We begin with an antibody Fv that has no settled place on its target, the IscR-regulated protein YhgI from Porphyromonadaceae. The model cannot say with confidence how the two sit together.

The target, possibly one domain of the protein: MTRKLPTESEIKEVLDRDVRPSLMNHSGDVQLKSIRPDGTVVVEFLGSCRFCPAALDTLESLIGGAFANSFPQSNLRVVLGGGVSDSLLSEAKRLMGKTH

The starting design: VH: QVQLVQSGAEVKKPGASVKVSCKASGYTSNDYLMHWVRQAPGQGLEWMGTIFMLASIRNYAQKFQGRVSMTRDTSTSTVYMELSSLRYEDTAVYYCARTPREREPGVLTFSPNRLEYWGQGTLVTVSS VL: QSVLTQPASVSGSPGQSITISCTGTSSDVGYLDYLSWYQQHPGKAPKLMIYEVSKRPSGVSSRFSGSKSGNTASLTISGLQAEDEADYYCFSAASANVYVFGGGTKLTVL

The two are predicted to dock like this:
Amino acid sequence: MTRKLPTESEIKEVLDRDVRPSLMNHSGDVQLKSIRPDGTVVVEFLGSCRFCPAALDTLESLIGGAFANSFPQSNLRVVLGGGVSDSLLSEAKRLMGKTH
Amino acid sequence: QVQLVQSGAEVKKPGASVKVSCKASGYTSNDYLMHWVRQAPGQGLEWMGTIFMLASIRNYAQKFQGRVSMTRDTSTSTVYMELSSLRYEDTAVYYCARTPREREPGVLTFSPNRLEYWGQGTLVTVSS
Amino acid sequence: QSVLTQPASVSGSPGQSITISCTGTSSDVGYLDYLSWYQQHPGKAPKLMIYEVSKRPSGVSSRFSGSKSGNTASLTISGLQAEDEADYYCFSAASANVYVFGGGTKLTVL
Repeated sequence: MTRKLPTESEIKEVLDRDVRPSLMNHSGDVQLKSIRPDGTVVVEFLGSCRFCPAALDTLESLIGGAFANSFPQSNLRVVLGGGVSDSLLSEAKRLMGKTH
Repeated sequence: QVQLVQSGAEVKKPGASVKVSCKASGYTSNDYLMHWVRQAPGQGLEWMGTIFMLASIRNYAQKFQGRVSMTRDTSTSTVYMELSSLRYEDTAVYYCARTPREREPGVLTFSPNRLEYWGQGTLVTVSS
Repeated sequence: QSVLTQPASVSGSPGQSITISCTGTSSDVGYLDYLSWYQQHPGKAPKLMIYEVSKRPSGVSSRFSGSKSGNTASLTISGLQAEDEADYYCFSAASANVYVFGGGTKLTVL
């Protein structure tokens, strides 16, 4: 059985329903940036919340949980895009989270 | 180390309701899914529903729609499962089970089917 | 009945390898790529043995392995030991926002 990926419309619905209301409270937004050839979904924070470190972990967790809950069959890989390459961001997070 | 501690055993009459609690400790973030699973005596495991702690997003098995309610208290890291209109066949051990926080670096999603941590179980007996 | 079908029982002798199957039998069965396996000893809560078909959580013996082919997932236990005697359940998403356990398999070590 081939991997069943959600449609672009279904992804946008999750962002609109489960994520965007929290971001609007912080003068921020989120959008679907792209779907990579390997099926990875790239989302991007917009507005001032991009640079608010105290809220970032909570917002990342909200996005991850919302997609995990809505698309449990897809083993969906969702990453945060913007400004820094995904490889570089992943390496920075790995170095910072090494002891955890 | 994540630990899940459930409320104690209950004896209820048919038609009553039961509310079971499940408190997480050791890891205090609200970024996990909590599943509820029951097991009648001598029977297999039966999935009842999930709640995403951070956003209070809920999914219930169709069999329990209208009878089950899952709620959360994020300040105490506690999830509640309430089952109403109890019947004799609702006699079972009720488990909470949750996903870990662990995910790949740079990836926001986690495996919702990875029930790594389990509570000790709560026996609910429905008897007249 | 479960949309994930497991044999009711399997048996083996110490040191042997055994395999427990879990087969999706309806169009509502989700992708087996997210399937997990649980071990349950009498009177105890289930323990996660395998997730995402073939991944082992920390602390689970490498004697346990998982695989899939077509619409069937398999849990293989090599070097069978007496403590492996337990019930085993597969668990997967069956459709959007719906999860299901298989019916369970009792493993007897002879």

Every structure here is computed, so every effect on binding is a prediction, with no measurement behind it. H: and L: mark the antibody's heavy and light chains, and unprefixed residues belong to the target. Numbering runs sequentially along each chain. We compare each design with the running best, initially the starting design.

## Design 1

We first pair H:Phe110→Ile in CDR-H3 with L:Ala96→Pro in CDR-L3. Neither original residue has contacts we can trust. Taken alone, this variant is predicted to bind less tightly than the running best. Its placement stays uncertain, so we cannot tell whether losing the aromatic ring or stiffening the light-chain loop is responsible.

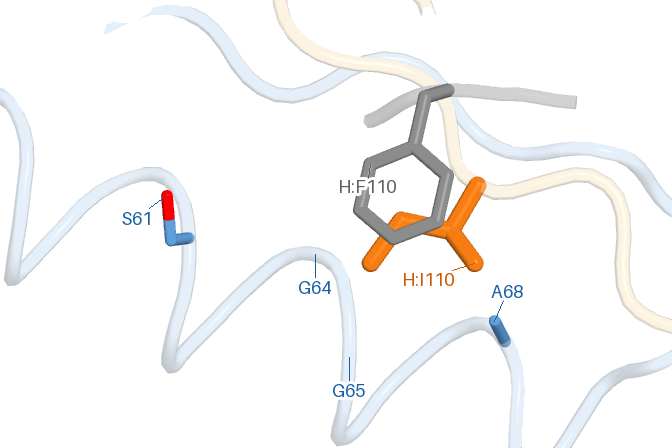
H:Phe110→Ile near Ser61, Gly64, Gly65 and Ala68, with the old side chain gray, the new one orange and target residues blue. Here and below, any dashes link polar atoms that lie close in one sampled model; the description keeps to bonds found in a majority of the models.

## Design 2

Next come H:Asp31→Leu in CDR-H1 and L:Ser95→Pro in CDR-L3, at positions without known partners. Of the two designs, the better predicted binder is the running best. Both substitutions remove hydrogen-bonding side chains, but with no reliable pose we cannot point to a lost bond.

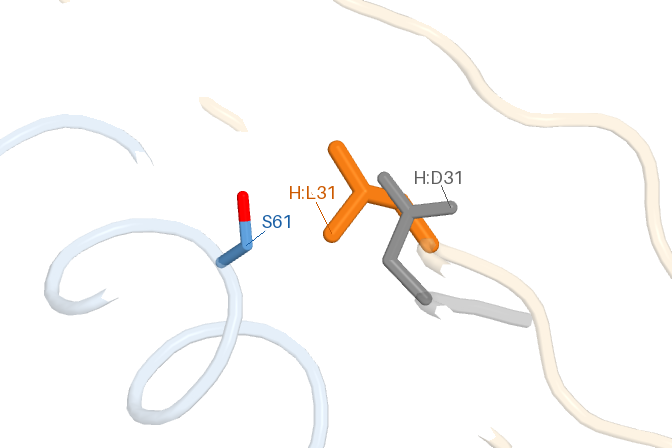
H:Asp31→Leu beside Ser61.

## Design 3

Here H:Asp31→Asn accompanies H:Leu54→Pro in CDR-H2, again with no established contacts. The predicted effect on binding is a reduction. One substitution removes a charge and the other restricts the backbone, and the unresolved complex cannot tell us which matters.

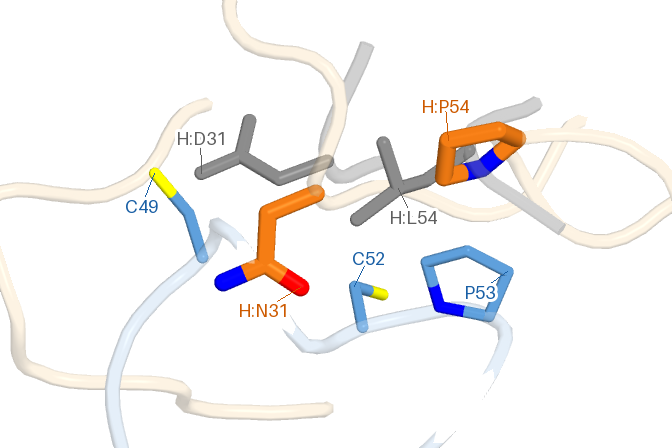
H:Leu54→Pro and H:Asp31→Asn near Cys49, Cys52 and Pro53, with the old binder laid onto the new pose.

## Design 4

Consider L:Ser95→Asp by itself, replacing a serine with no assigned partner. Relative to the running best, predicted affinity is lowered. The added negative charge seems unwelcome, though the model offers no dependable contacts to explain why.

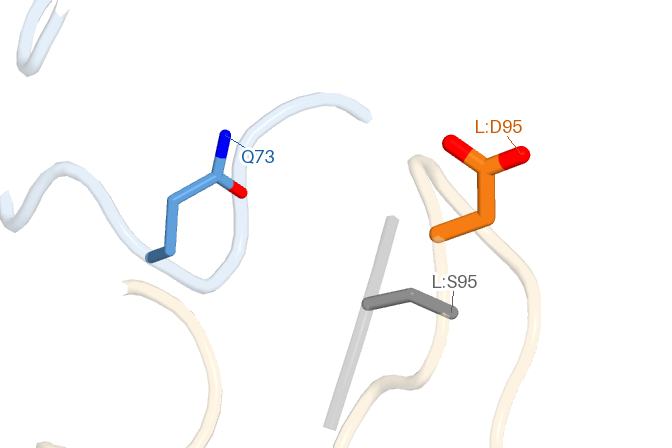
L:Ser95→Asp beside Gln73.

## Design 5

Now we take H:Leu33→Asn in CDR-H1 and L:Tyr34→Phe in CDR-L1, neither reliably placed against the target. This variant is expected to bind less tightly than the running best. It makes a hydrophobic position polar and removes a hydroxyl, and still finds no definite site.

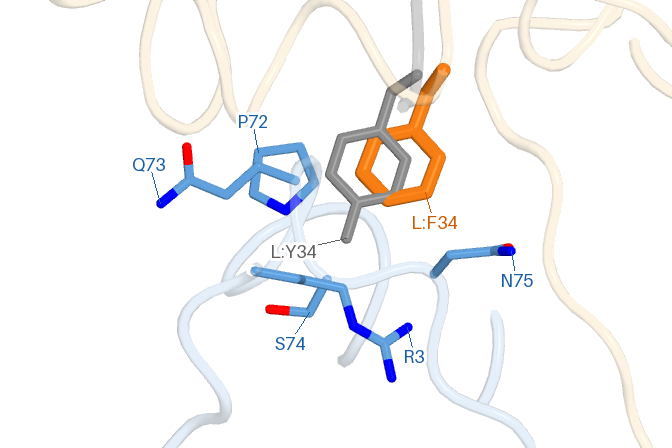
L:Tyr34→Phe near Arg3 and the stretch from Pro72 to Asn75.

## Design 6

This design combines H:Leu108→Val in CDR-H3 with L:Tyr31→Glu in CDR-L1, where the original contacts are unknown. Between it and the running best, the prediction favors the running best. Both substitutions give up nonpolar surface, a possible cost that the uncertain pose cannot confirm.

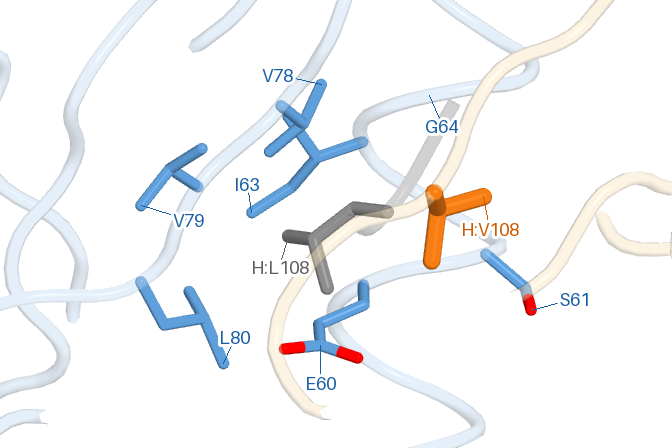
H:Leu108→Val near Glu60, Ser61, Ile63 and Val78.

## Design 7

H:Leu54→His in CDR-H2 arrives with H:Pro112→Leu in CDR-H3, and neither old residue has a defined partner. The computed effect on binding is a reduction. Added polarity or a looser loop could be responsible, but the binder's position remains too doubtful to say.

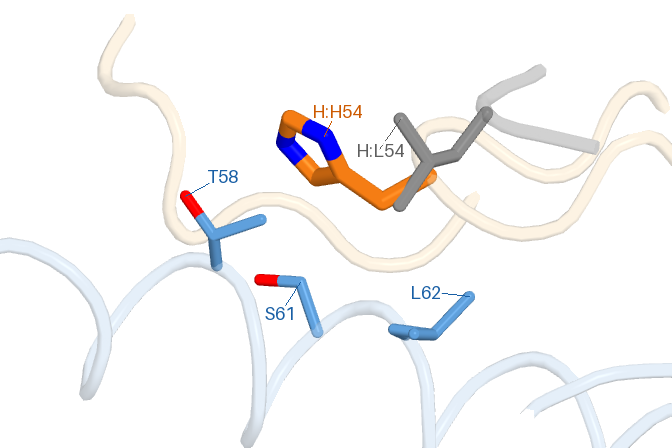
H:Leu54→His near Thr58, Ser61 and Leu62.

## Design 8

Consider H:Ile57→Leu in CDR-H2, where the isoleucine has no trustworthy contacts. Predicted affinity is raised, and this becomes the running best.

We now have a pose to read. H:Leu57 rests against Asp18, Ala66 and Asn69, all in target helices. Leucine is the same size as isoleucine but branches one carbon farther from the backbone, which plausibly lets it fit this surface better.

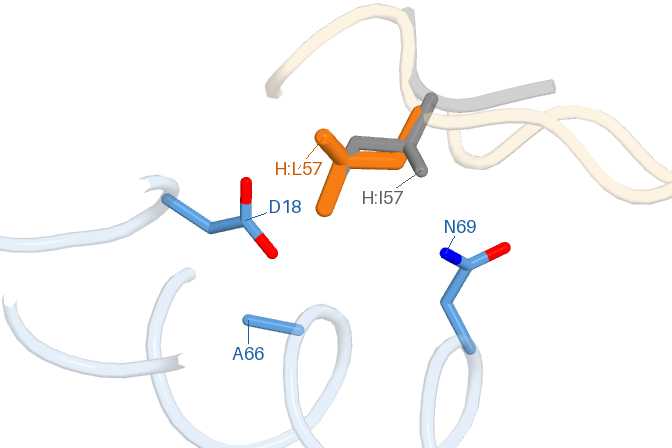
H:Ile57→Leu among Asp18, Ala66 and Asn69.

## Design 9

We try H:Leu33→Thr with L:Val98→Thr. The leucine grazes Ala68, while the valine, in CDR-L3, lies against Pro72. This variant is predicted to bind far less tightly than the running best.

The defined pose disappears. Alanine and proline side chains offer a hydroxyl nothing to bond with, so added polarity is a reasonable suspect at either position.

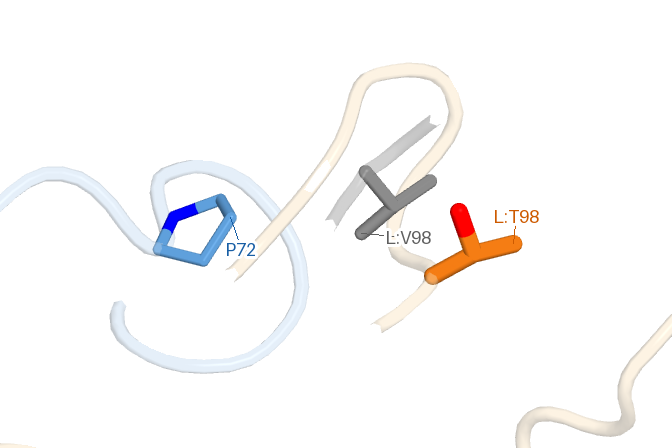
L:Val98→Thr beside Pro72.

## Design 10

The next pair is H:Phe52→Leu and H:Leu108→Lys. The phenylalanine, in CDR-H2, covers Leu62 and Gly65. The leucine contacts Glu60, Ile63 and Val78 through Leu80, and its backbone hydrogen-bonds to that of Val78. The running best is the better predicted binder by a wide margin.

Again the model cannot place the antibody. Losing a broad ring or putting a charge into a largely hydrophobic patch could each explain it.

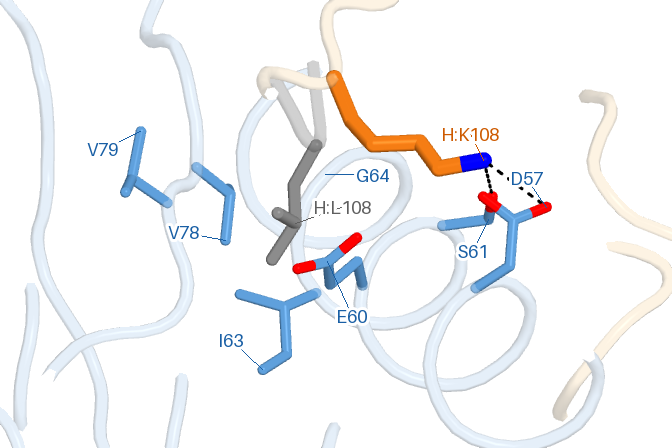
H:Leu108→Lys near Asp57, Glu60, Ile63 and Val78.

## Design 11

H:Phe52→Pro changes only the residue lying over Leu62 and Gly65. Its predicted effect on binding is a reduction.

Proline merely brushes Gly65 and Asn69, and the pose shifts. H:Ala55 gains contact with Ala66 and H:Arg103 forms a salt bridge with Asp57, but H:Asp31 loses its hydrogen bond to Ser61, and H:Leu57 leaves Asp18 and Ala66. The aromatic ring probably helps seat the neighboring residues.

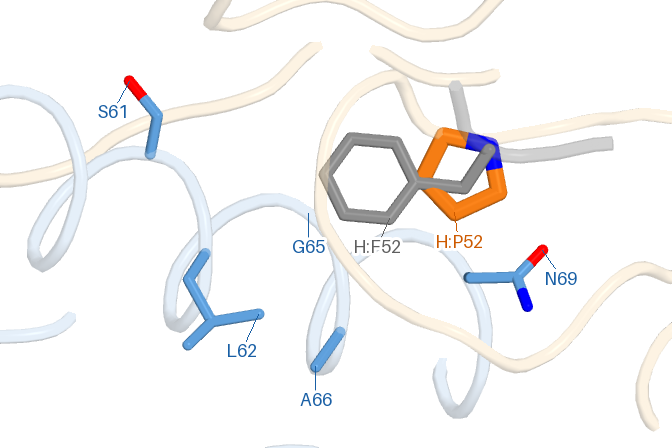
H:Phe52→Pro near Leu62, Gly65 and Asn69.

## Design 12

Consider H:Arg58→Ile with H:Val107→Ser. The arginine, in CDR-H2, only skims Asn69, and the valine, in CDR-H3, leans on Arg77 in a target strand. Predicted affinity is raised, and both substitutions carry forward.

H:Ile58 stays peripheral, while H:Ser107 keeps the Arg77 contact and adds a hydrogen bond. H:Arg103 gains a salt bridge with Asp57. H:Leu108 and H:Phe110 meet Ser61, although H:Leu108 gives up packing against Ile63, Val78 and Val79. A hydroxyl suits an arginine neighbor, but we cannot divide the credit between the substitutions.

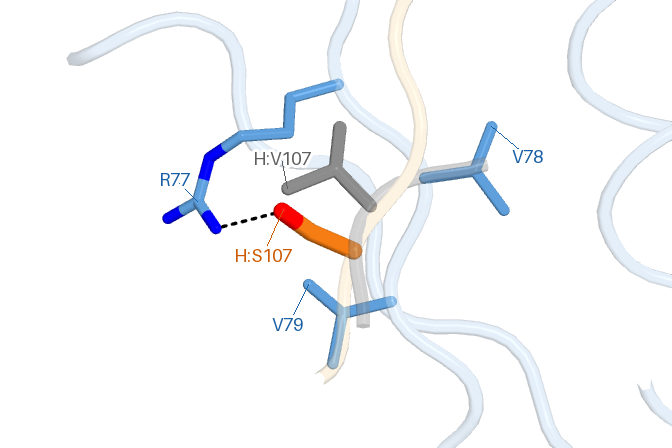
H:Val107→Ser beside Arg77, Val78 and Val79.

## Design 13

H:Ser111→Gly removes a CDR-H3 side chain that hardly reaches Asn75. This variant is expected to bind about as tightly as the running best, which we keep.

Glycine is just as marginal there. H:Thr109 gains contact with Arg77 while H:Pro112 loses Pro72, so the serine appears to contribute little.

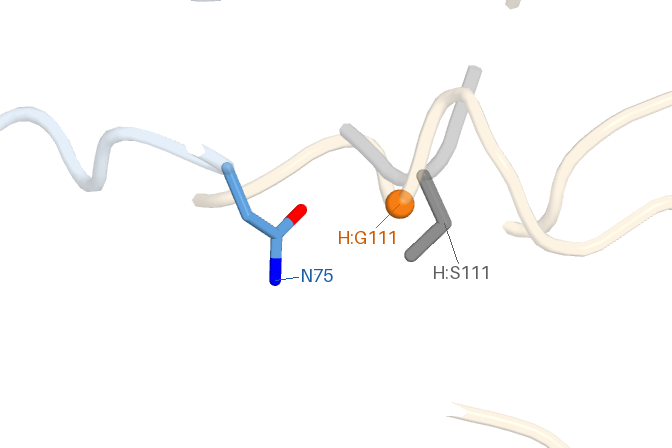
H:Ser111→Gly beside Asn75.

## Design 14

We pair H:Ala55→Met in CDR-H2 with H:Gly106→Asp in CDR-H3. The alanine lightly touches Leu62, and the glycine skirts Glu60, Val78 and Val79. Of the two designs, the running best is expected to bind better.

Yet methionine reaches Asp18 and Leu62, aspartate forms a salt bridge with Arg77, and L:Tyr31 meets Gln73. These gains do not explain the result. Crowding, or the loss of glycine's backbone freedom, may outweigh them.

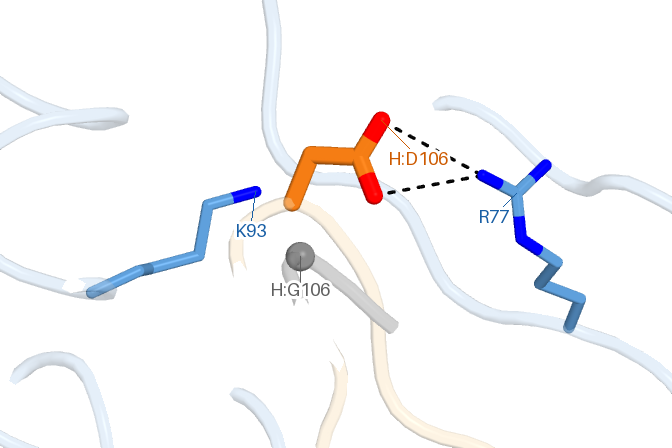
H:Gly106→Asp near Arg77 and Lys93.

## Design 15

Now H:Phe110→Tyr comes with L:Ala96→Pro. The phenylalanine lies along a helix at Ser61, Gly64, Gly65 and Ala68, and the alanine brushes Ser70, Pro72 and Gln73. The predicted effect on binding is an improvement, and both substitutions join the running best.

Tyrosine keeps Gly64, Gly65 and Ala68, whose minimal side chains leave room for a flat ring. Proline makes no lasting contact, though it may steady its loop. The same proline was part of design 1, which lost ground with isoleucine at H:110. That hints that the ring matters, but the backgrounds differ and neither substitution is tested alone.

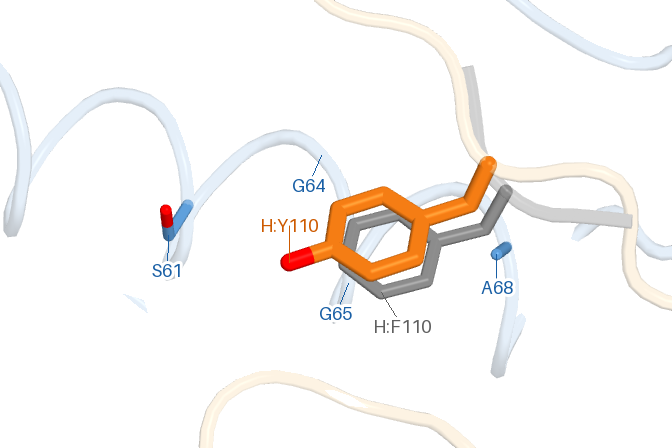
H:Phe110→Tyr against Ser61, Gly64, Gly65 and Ala68.

## Design 16

Consider H:Ser107→Gly and H:Asn113→Tyr, both in CDR-H3. The serine sits against Arg77, and the asparagine hydrogen-bonds to the backbone of Pro72. Predicted affinity is lowered.

Glycine keeps only faint contact with Arg77 through Val79. Tyrosine trades the Pro72 bond for packing and a hydrogen bond at Asn75. Either change could weaken the loop's hold.

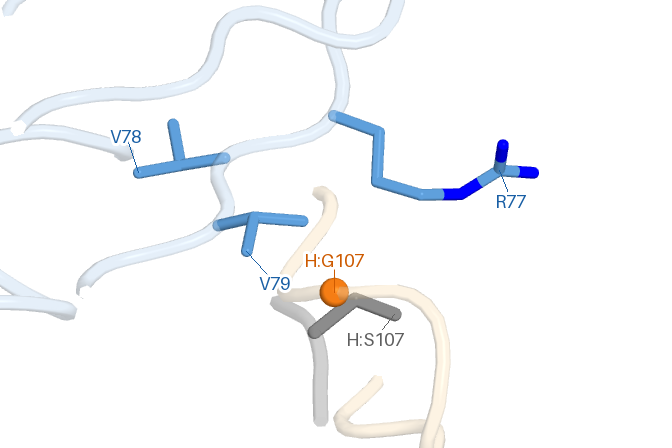
H:Ser107→Gly beside Arg77, Val78 and Val79.

## Design 17

L:Ala94→Pro changes a CDR-L3 residue with no consistent target contact. Taken alone, this variant is predicted to bind less tightly than the running best.

The proline's backbone hydrogen-bonds to Gln73, H:Leu33 meets Asn69, and L:Asn97 bonds to the Asn69 backbone. However, H:Leu57 loses Asn69 and L:Ala93 loses Gln73. The stiffer loop perhaps displaces contacts worth more than those it creates.

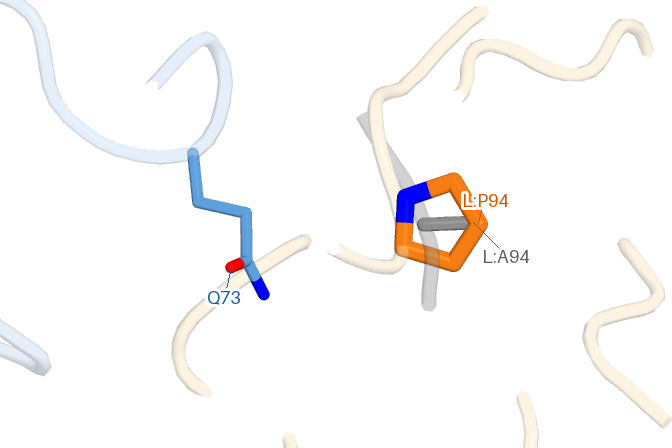
L:Ala94→Pro beside Gln73.

## Design 18

H:Ala55→Gly removes a methyl group from a residue in slight contact with Leu62. Of the two designs, the running best is by far the better predicted binder.

The antibody no longer has a definite pose. So small a contact hardly explains this, and glycine's flexibility more likely unsettles CDR-H2.

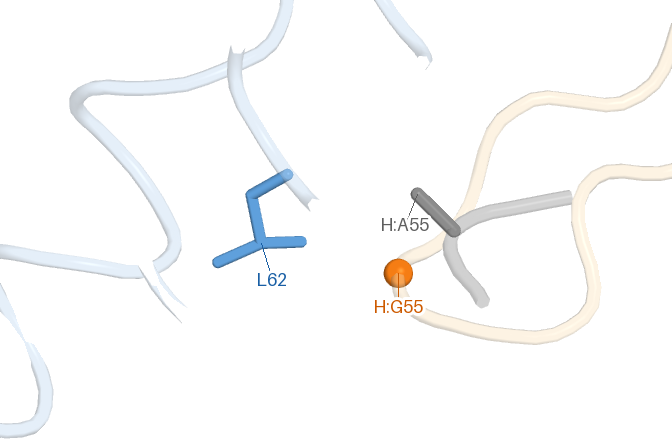
H:Ala55→Gly beside Leu62.

## What the target wants

The best overall is design 15, carrying H:Ile57→Leu, H:Arg58→Ile, H:Val107→Ser, H:Phe110→Tyr and L:Ala96→Pro. It is predicted to bind far better than the starting design, with a moderately confident interface.

Its sequence: VH: QVQLVQSGAEVKKPGASVKVSCKASGYTSNDYLMHWVRQAPGQGLEWMGTIFMLASLINYAQKFQGRVSMTRDTSTSTVYMELSSLRYEDTAVYYCARTPREREPGSLTYSPNRLEYWGQGTLVTVSS VL: QSVLTQPASVSGSPGQSITISCTGTSSDVGYLDYLSWYQQHPGKAPKLMIYEVSKRPSGVSSRFSGSKSGNTASLTISGLQAEDEADYYCFSAASPNVYVFGGGTKLTVL

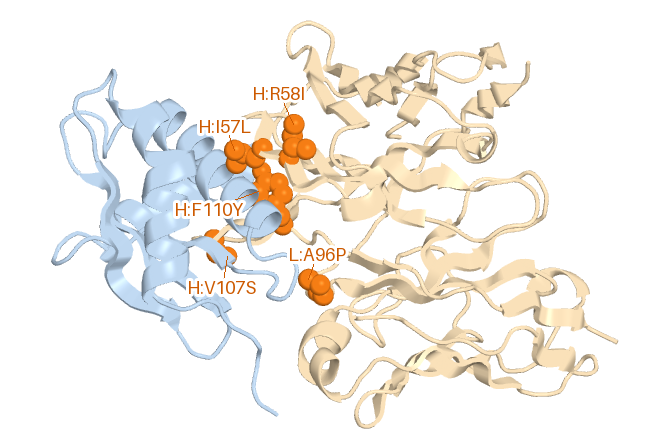
The whole final complex, with the target pale blue, the binder pale orange and side chains that differ from the start as orange spheres.

The predictions favor aromatic and hydrophobic cover for the helix around Gly64 and Gly65, supplied by rings at H:52 and H:110 and leucines at H:54, H:57 and H:108. Leucine at H:57 is the only gain isolated to a single substitution.

Polar partners surround that core in the model. H:Arg103 pairs with Asp57 and Glu60, H:Asp31 and H:Arg101 hydrogen-bond to Ser61, and H:Asn59 bonds to Asn69. At the strand, H:Leu108 bonds backbone to backbone with Val78, and the favored design has a small polar serine at H:107 beside Arg77.

The loop from Pro72 to Asn75 takes a backbone hydrogen bond from H:Asn113 and cover from H:Thr109, H:Pro112, L:Tyr31, L:Tyr34, L:Ala93 and L:Tyr99, with L:Tyr34 also bonding to Arg3. Several of these residues are never varied, so their roles rest on the structure alone.

The predictions argue against glycine at H:55, proline at H:52 or L:94 and, on the starting background, aspartate at L:95. Less directly, from paired substitutions, they discourage polar or charged residues at H:33, H:108 and L:98. Above all, they favor preserving the fit of the loops, since a new salt bridge or hydrogen bond often accompanies weaker predicted binding.